Mutating an antibody Fv against a Rotaria kinesin light chain

The target was kinesin light chain from Rotaria, possibly a single domain of it.

Target sequence: MGDYSKSLEFYEKSIKIKETSLPPNHPNLAISYGNIGQVYDNMGNYSKALSFLEKALAIQQKTLLPSHPHIKETMRRINNVKKV

Starting Fv, numbered sequentially along each chain: VH: QVQLTESGPGLVAPSQSLSITCTVSGFSLTRNMIHWVRQPPGKGLEWLVVIEGDDDTDYNSALKSRLSISKDNSKSQVFLKMNSLQTDDTAMYYCARGFYMAYWGQGTTLTVSS VL: DIELTQSPATLSVTPGDSVSLSCRASQSVGSYLHWYQQKSHESPRLLIKYATESVSGIPSRFSGSGSGTDFTLSINSVETEDFGMYFCQQSGNFPWTFGGGTKLEIK

Here is the predicted structure of the unmutated complex.
Amino acid sequence: MGDYSKSLEFYEKSIKIKETSLPPNHPNLAISYGNIGQVYDNMGNYSKALSFLEKALAIQQKTLLPSHPHIKETMRRINNVKKV
Amino acid sequence: QVQLTESGPGLVAPSQSLSITCTVSGFSLTRNMIHWVRQPPGKGLEWLVVIEGDDDTDYNSALKSRLSISKDNSKSQVFLKMNSLQTDDTAMYYCARGFYMAYWGQGTTLTVSS
Amino acid sequence: DIELTQSPATLSVTPGDSVSLSCRASQSVGSYLHWYQQKSHESPRLLIKYATESVSGIPSRFSGSGSGTDFTLSINSVETEDFGMYFCQQSGNFPWTFGGGTKLEIK
């Protein structure tokens, strides 16, 4: 639990910077949303995990082909959280 | 096997506080989310509150000033407290597990009456 | 808060009829909508998760459809054990909310 607080603080700061400096569908936002979603999953906060993972997927679906490995991985992460 | 069991006082006077416990087995509270849901006699279901594996919480908007949730992971217990009880708080109180609530306790009845 | 409106409030049918129960959300919940059955003096029982997904141990006559704001629970050939209350519940936005329910009763 404590170990994830430092990672979460880092990812939240990074996301705020990217959201203000990047276009809304920039691939780096999708990477950041996927990473913070995974941190929330590891912490056991499943509603926040899903919220961020869905944001990552939304960007990826606008910019990548449906068969893209990143889409498949994000969907796998979402499905894992949805089983809780 | 997954089990949830609610226990509470049964009968409470108006203006008093409710304290009820959900005791769980077959899973870890650090990797699951637990909800409280109530049902007044003859009426529908009302979601009250959730506690997440990391202790984060969210509350029913209308009731949040009177509700609190906590848990003891080592005892596998989740606690609901409700203050300033009124007669319309009379209901069956359930705990349930998950993002989709596949597991429910059998419920405990609370009656708020003089 | 997202309001879920279930219709009809009561549905009277004969065993063997096929029925559809409606749940309408006041704003989109995506696929984060679940269906429950509750019989007298029992806890709710999950029937359908995530709008359309089957649940292990639930008869195949139960199916779900819809996304966003309009959702339907269908029961193909109602059996006598199906009479009771049916609730929808959204998990798309906090606070989570239930619909008011549909009573399925024998005609």

All structures and binding outcomes here were computed, and none came from an experiment.

Round 1. The interface after heavy-chain Y100->W was predicted to be far less stable than the starting one. Y100, in CDR-H3, had rested against target K83, while the variant could not be placed reliably on the target. The larger indole may have fitted this spot poorly.

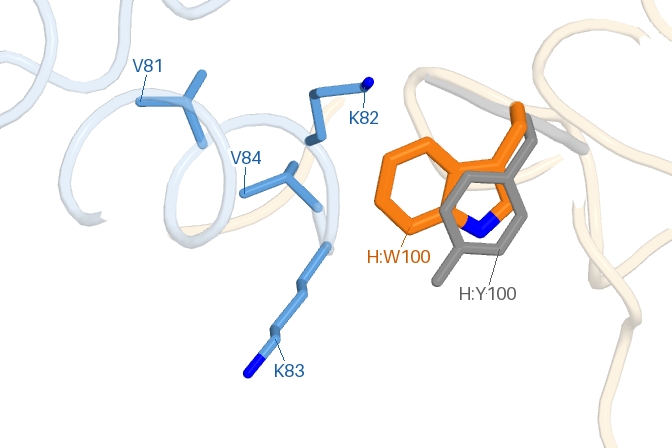
Heavy-chain Y100->W overlaid on the earlier pose near target V81 to V84, with the old side chain gray, the new one orange and target residues blue. Here and below, any dashes link polar atoms that lie close in one sampled model; a bond that most other predictions lack is treated as absent in the text.

Round 2. The complex bearing heavy-chain T30->W + light-chain Y50->Q + light-chain F94->H was modelled as much looser than that of the incumbent, still the starting design. T30 had grazed target G44 and Y46. Y50, in CDR-L2, had lain against target K82 and hydrogen-bonded to its backbone, and F94, in CDR-L3, had met target S47. No dependable pose emerged, and the mutations could not be judged separately.

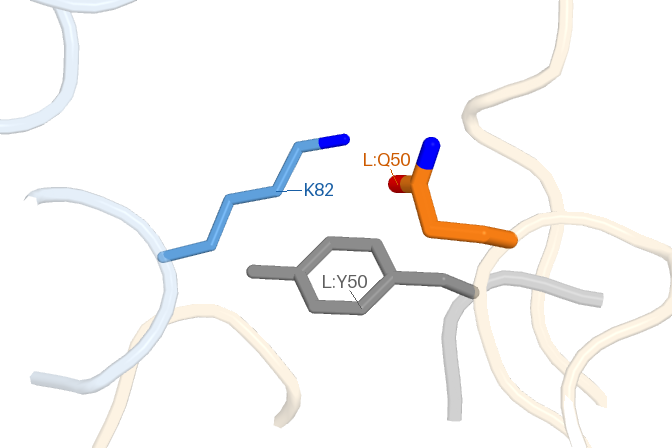
Light-chain Y50->Q beside target K82.

Round 3. The heavy-chain Y100->G variant's predicted affinity was far below the incumbent's. Glycine removed the ring that met target K83, and the binding mode became uncertain. With both a larger and a smaller residue faring badly, tyrosine's shape seemed to matter, perhaps partly by supporting the loop.

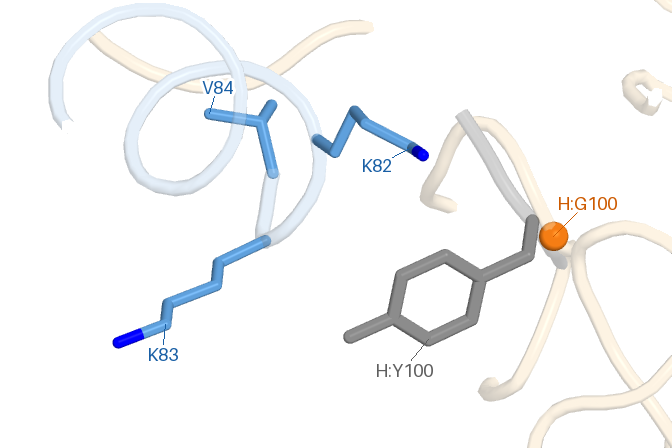
Heavy-chain Y100->G overlaid on the earlier pose near target K82, K83 and V84.

Round 4. My read on heavy-chain G53->Y + heavy-chain Y100->L + light-chain F94->Y was probably no real difference in predicted affinity. The pose changed, however. G53, in CDR-H2, had formed a backbone hydrogen bond with target G44, whereas Y53 hydrogen-bonded to target E73 and leaned on R77 and N80. Y94 met target P69, and L100 had no steady partner. The tie therefore said little about the original site, and the incumbent stayed.

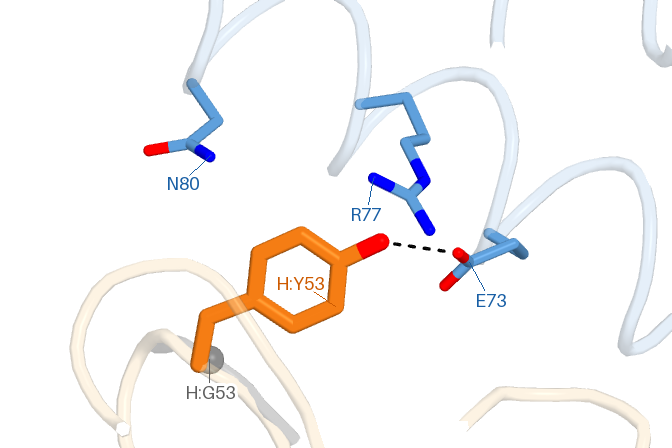
Heavy-chain G53->Y near target E73, R77 and N80, with the old binder overlaid on the new pose.

Round 5. The interface after heavy-chain D54->N was predicted to be more stable, and this variant became the incumbent. The CDR-H2 residue kept its backbone hydrogen bond with target G44 and its fit against G44 and N45, but lost the M43 contact and the hydrogen bond to N45. These contacts did not explain the gain. Possibly a neutral amide was easier to bury against this uncharged turn than a carboxylate.

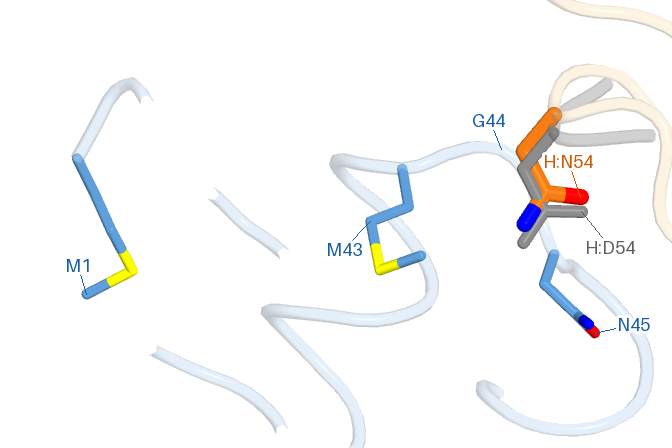
Heavy-chain D54->N beside target M43, G44 and N45.

Round 6. The complex bearing light-chain S31->D was modelled as looser than the incumbent's. S31, in CDR-L1, had only brushed target K82. Aspartate formed a salt bridge with that lysine but also sat near target E54, and repulsion between the acids may have outweighed the new pairing.

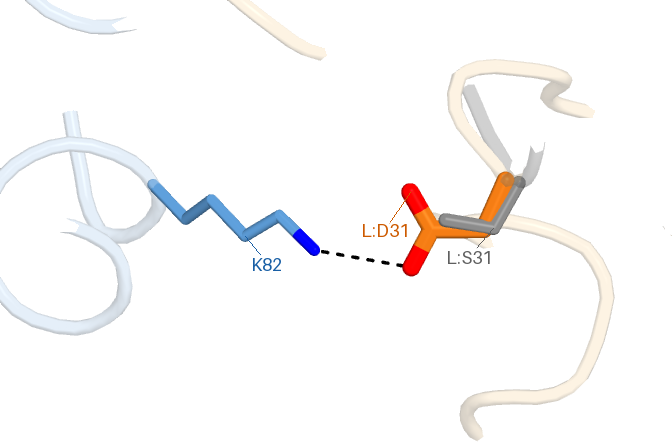
Light-chain S31->D beside target K82.

Round 7. The heavy-chain Y100->E + light-chain Y32->R variant's computed affinity was much lower than the incumbent's. Y32, in CDR-L1, had covered target L50, E54 and K82 and hydrogen-bonded to E54. Arginine kept L50 and made a salt bridge with E54 but left K82, while E100 gave up K83 and only skimmed K82. Heavy-chain M33 also lost target V84, and light-chain Y50 lost its hydrogen bond. Charges seemed a poor trade for the rings, though either mutation could have been responsible.

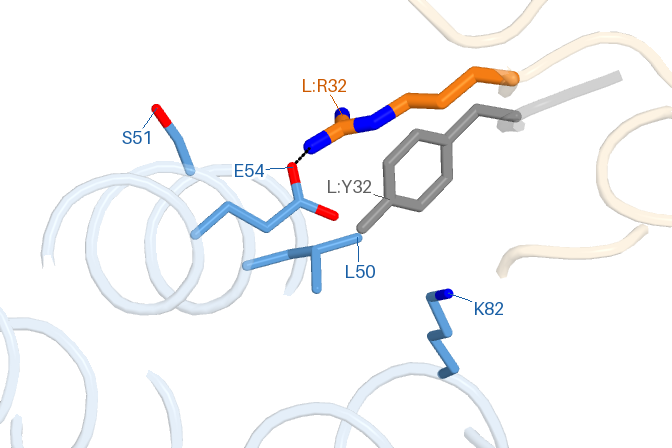
Light-chain Y32->R among target L50, E54 and K82.

Round 8. For heavy-chain R31->G + D56->I + Y100->F, my read was probably a large loss in predicted affinity. R31, in CDR-H1, had made a salt bridge with target D41, hydrogen-bonded to the D41 and N42 backbones, and both bonded to and lain against Y46. D56, in CDR-H2, had hydrogen-bonded to target N45. The new side chains could not supply those bonds, and F100 lacked the tyrosine hydroxyl. With no settled pose, the individual costs remained unknown.

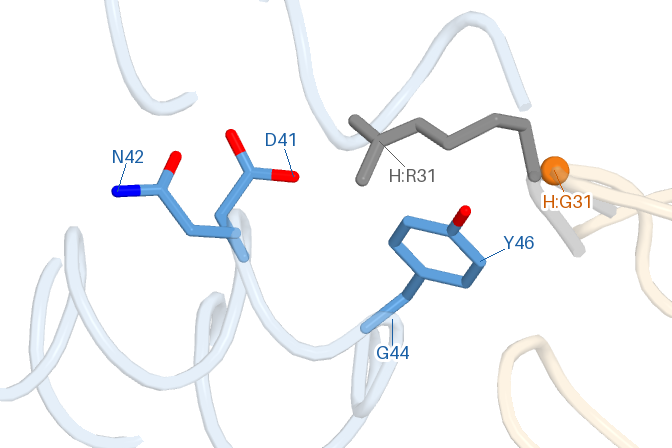
Heavy-chain R31->G near target D41, N42 and Y46.

Round 9. The interface after heavy-chain E52->D + G98->M was predicted to be far less stable. E52, in CDR-H2, had hydrogen-bonded to target S47 and the Y46 and S47 backbones, and G98, in CDR-H3, had grazed V84. The Fv adopted another pose, with D52 salt-bridged to target R76 and M98 making no lasting contact. Aspartate may have been too short for the original bonds, or methionine too bulky for the loop.

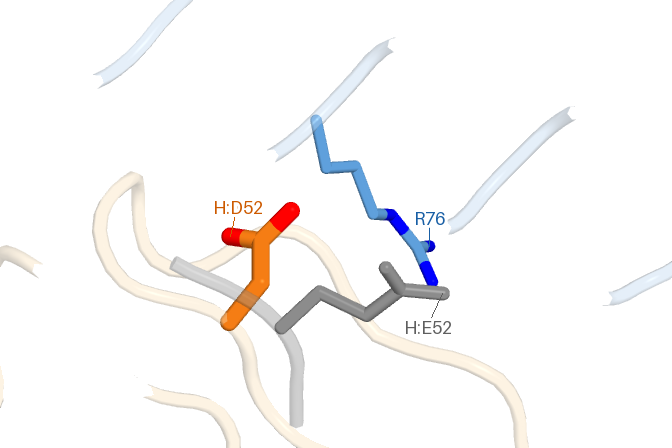
Heavy-chain E52->D beside target R76, with the old binder overlaid on the new pose.

Round 10. The complex bearing heavy-chain M33->Q + F99->L was expected to be much looser than the incumbent's. M33, in CDR-H1, had nestled against target Y46 and V84. F99, in CDR-H3, had covered Y46, S47 and L50 and made a backbone hydrogen bond with V84. The variant found no convincing pose, perhaps because a polar residue and a shorter one together left this largely nonpolar patch poorly filled.

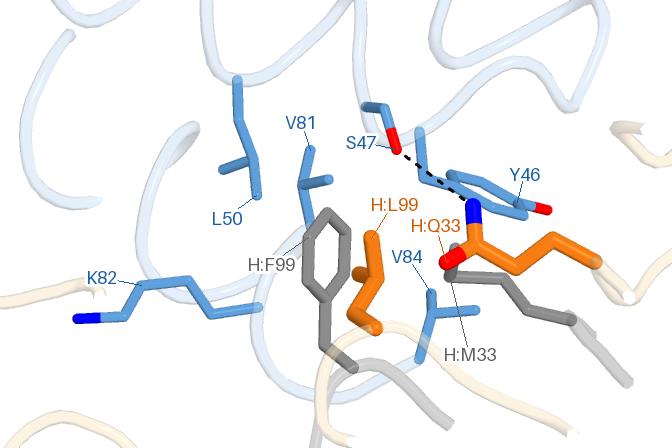
Heavy-chain M33->Q + F99->L near target Y46, S47, L50 and V84.

Round 11. The heavy-chain D55->G + F99->R variant's predicted affinity was higher, making it the new incumbent. R99 kept the backbone bond with target V84 and the L50 contact, left Y46, hydrogen-bonded to S47 and lay along K82 and V84. Heavy-chain M33 lost its V84 contact. Arginine's long stem and polar tip plausibly suited this mixed surface. Position 55, in CDR-H2, had no steady contact before or after, but glycine could have eased the turn, so the credit could not be divided.

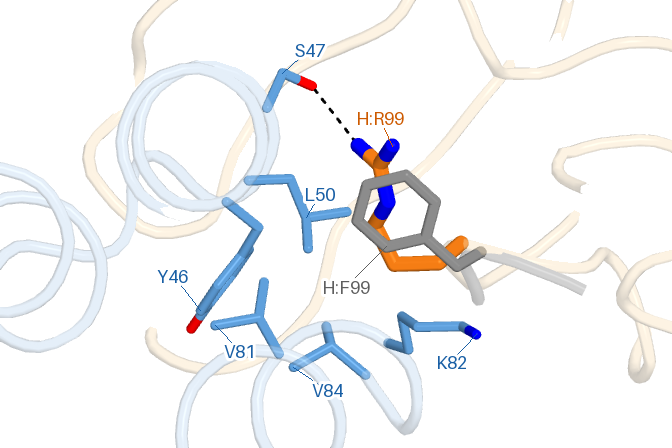
Heavy-chain F99->R among target S47, L50, K82 and V84.

Round 12. My read on heavy-chain R31->V + heavy-chain G53->M + light-chain S31->D was probably a steep drop in predicted affinity. No trustworthy pose was found. Valine could not reproduce arginine's bonds to target D41 and N42, and methionine added bulk where glycine had closely approached target G44. The light-chain aspartate had already been unfavorable alone.

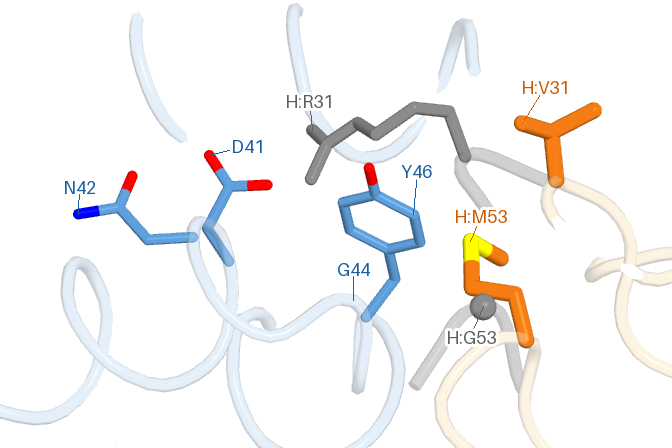
Heavy-chain R31->V + G53->M near target D41, N42, G44 and Y46.

Round 13. The interface after heavy-chain E52->R + heavy-chain D56->Y + light-chain Y50->F was computed to be much less stable. The variant's placement was unresolved. Larger residues replaced the acids that had bonded to target N45, Y46 and S47, and phenylalanine lacked the hydroxyl to bond with the K82 backbone. Any of these changes could have contributed.

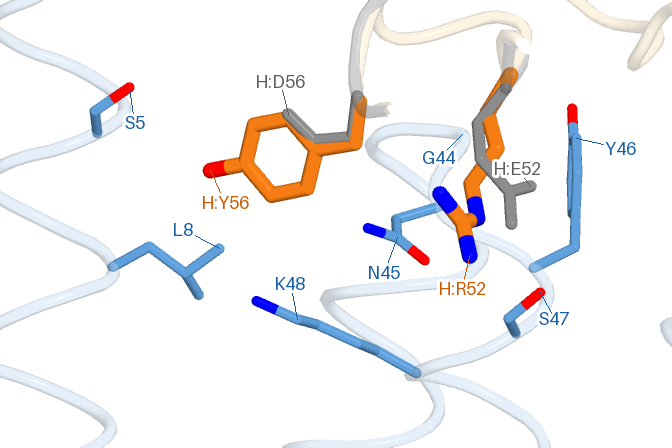
Heavy-chain E52->R + D56->Y overlaid on the earlier pose near target G44 to K48.

Round 14. The complex bearing heavy-chain D58->N + heavy-chain M101->F + light-chain G92->S was modelled as tighter and became the incumbent. These positions, in CDR-H2, CDR-H3 and CDR-L3 respectively, had no steady target contact before or after. Elsewhere, heavy-chain M33 regained target V84, while heavy-chain Y100 eased away from K83. The benefit was presumably indirect, perhaps through loop positioning, and could not be assigned to one mutation.

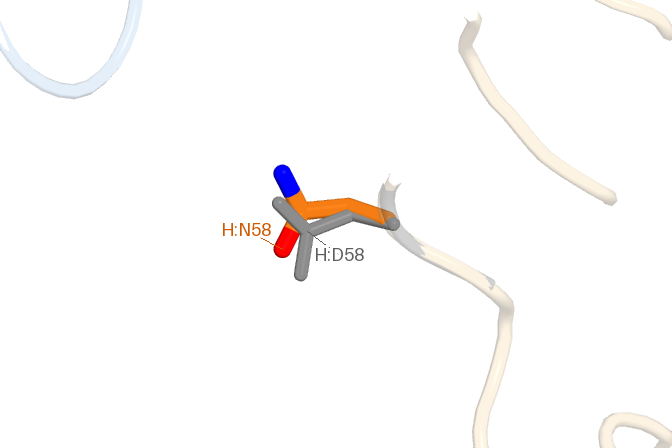
Heavy-chain D58->N, with no target residue near enough to draw.

Round 15. The heavy-chain Y100->S + light-chain Y50->L variant's expected affinity was far lower than the incumbent's. Y100 had lightly touched target K82, K83 and V84, and serine reached only V84. L50 of the light chain still met K82 but lost the hydrogen bond to its backbone. A new contact between heavy-chain R99 and target V81 apparently did not compensate.

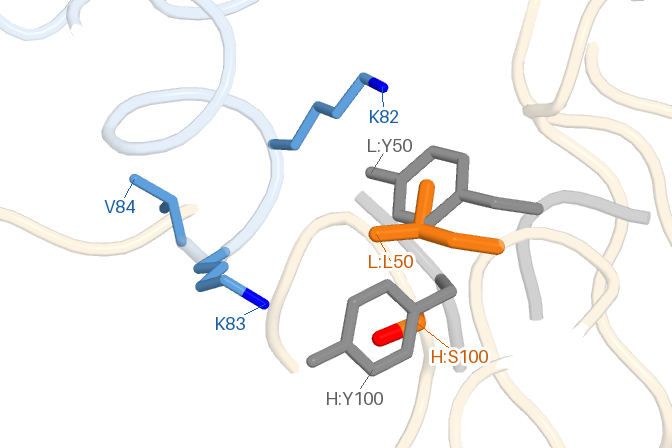
Light-chain Y50->L + heavy-chain Y100->S near target K82, K83 and V84.

Round 16. For light-chain Y50->E, my read was probably a large loss in predicted affinity. Glutamate stayed against target K82 and formed a salt bridge with it, but the hydrogen bond to its backbone disappeared. This lone mutation suggested that tyrosine's ring and hydroxyl together were worth more than an opposite charge.

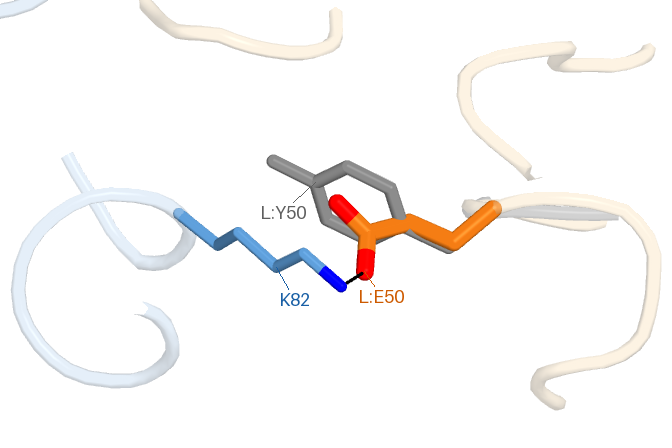
Light-chain Y50->E beside target K82.

The best design was the incumbent from round 14, carrying heavy-chain D54->N + D55->G + D58->N + F99->R + M101->F and light-chain G92->S. It was predicted to bind far better than the start, with a confidently modelled interface.

Final Fv: VH: QVQLTESGPGLVAPSQSLSITCTVSGFSLTRNMIHWVRQPPGKGLEWLVVIEGNGDTNYNSALKSRLSISKDNSKSQVFLKMNSLQTDDTAMYYCARGRYFAYWGQGTTLTVSS VL: DIELTQSPATLSVTPGDSVSLSCRASQSVGSYLHWYQQKSHESPRLLIKYATESVSGIPSRFSGSGSGTDFTLSINSVETEDFGMYFCQQSSNFPWTFGGGTKLEIK

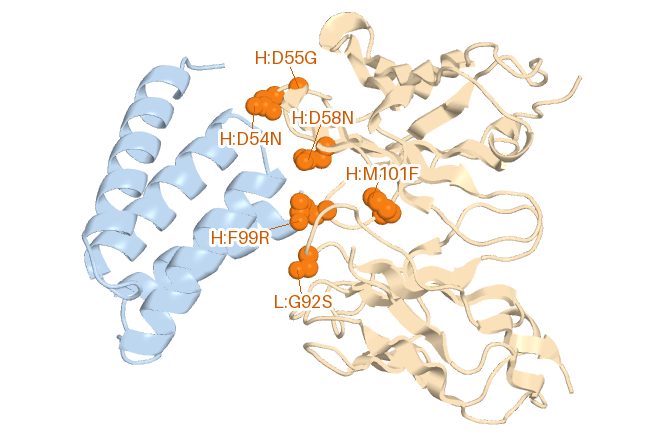
The final complex, with the target pale blue, the binder pale orange and side chains that differ from the start as orange spheres.

Against target D41 to S47, the predictions favored a hydrogen-bonding network from the heavy chain: arginine at 31 for D41, N42 and Y46, glutamate at 52 for Y46 and S47, glycine at 53 and neutral asparagine at 54 against G44, and aspartate at 56 for N45. Toward target V84, they favored nonpolar heavy-chain M33 and a long, polar-tipped R99 that also reached S47. On the light chain, they favored tyrosines at 32 and 50 against target L50, E54 and K82, with F94 against S47. Most of these preferences rested on contacts and combined mutations, so they were less certain than those for heavy-chain N54 and Y100 and light-chain Y50.

The predictions argued against replacing heavy-chain Y100 despite its light contact, against stripping the heavy-chain network of its bonding groups, and against placing acids at light-chain 31 or 50 merely to pair with target K82.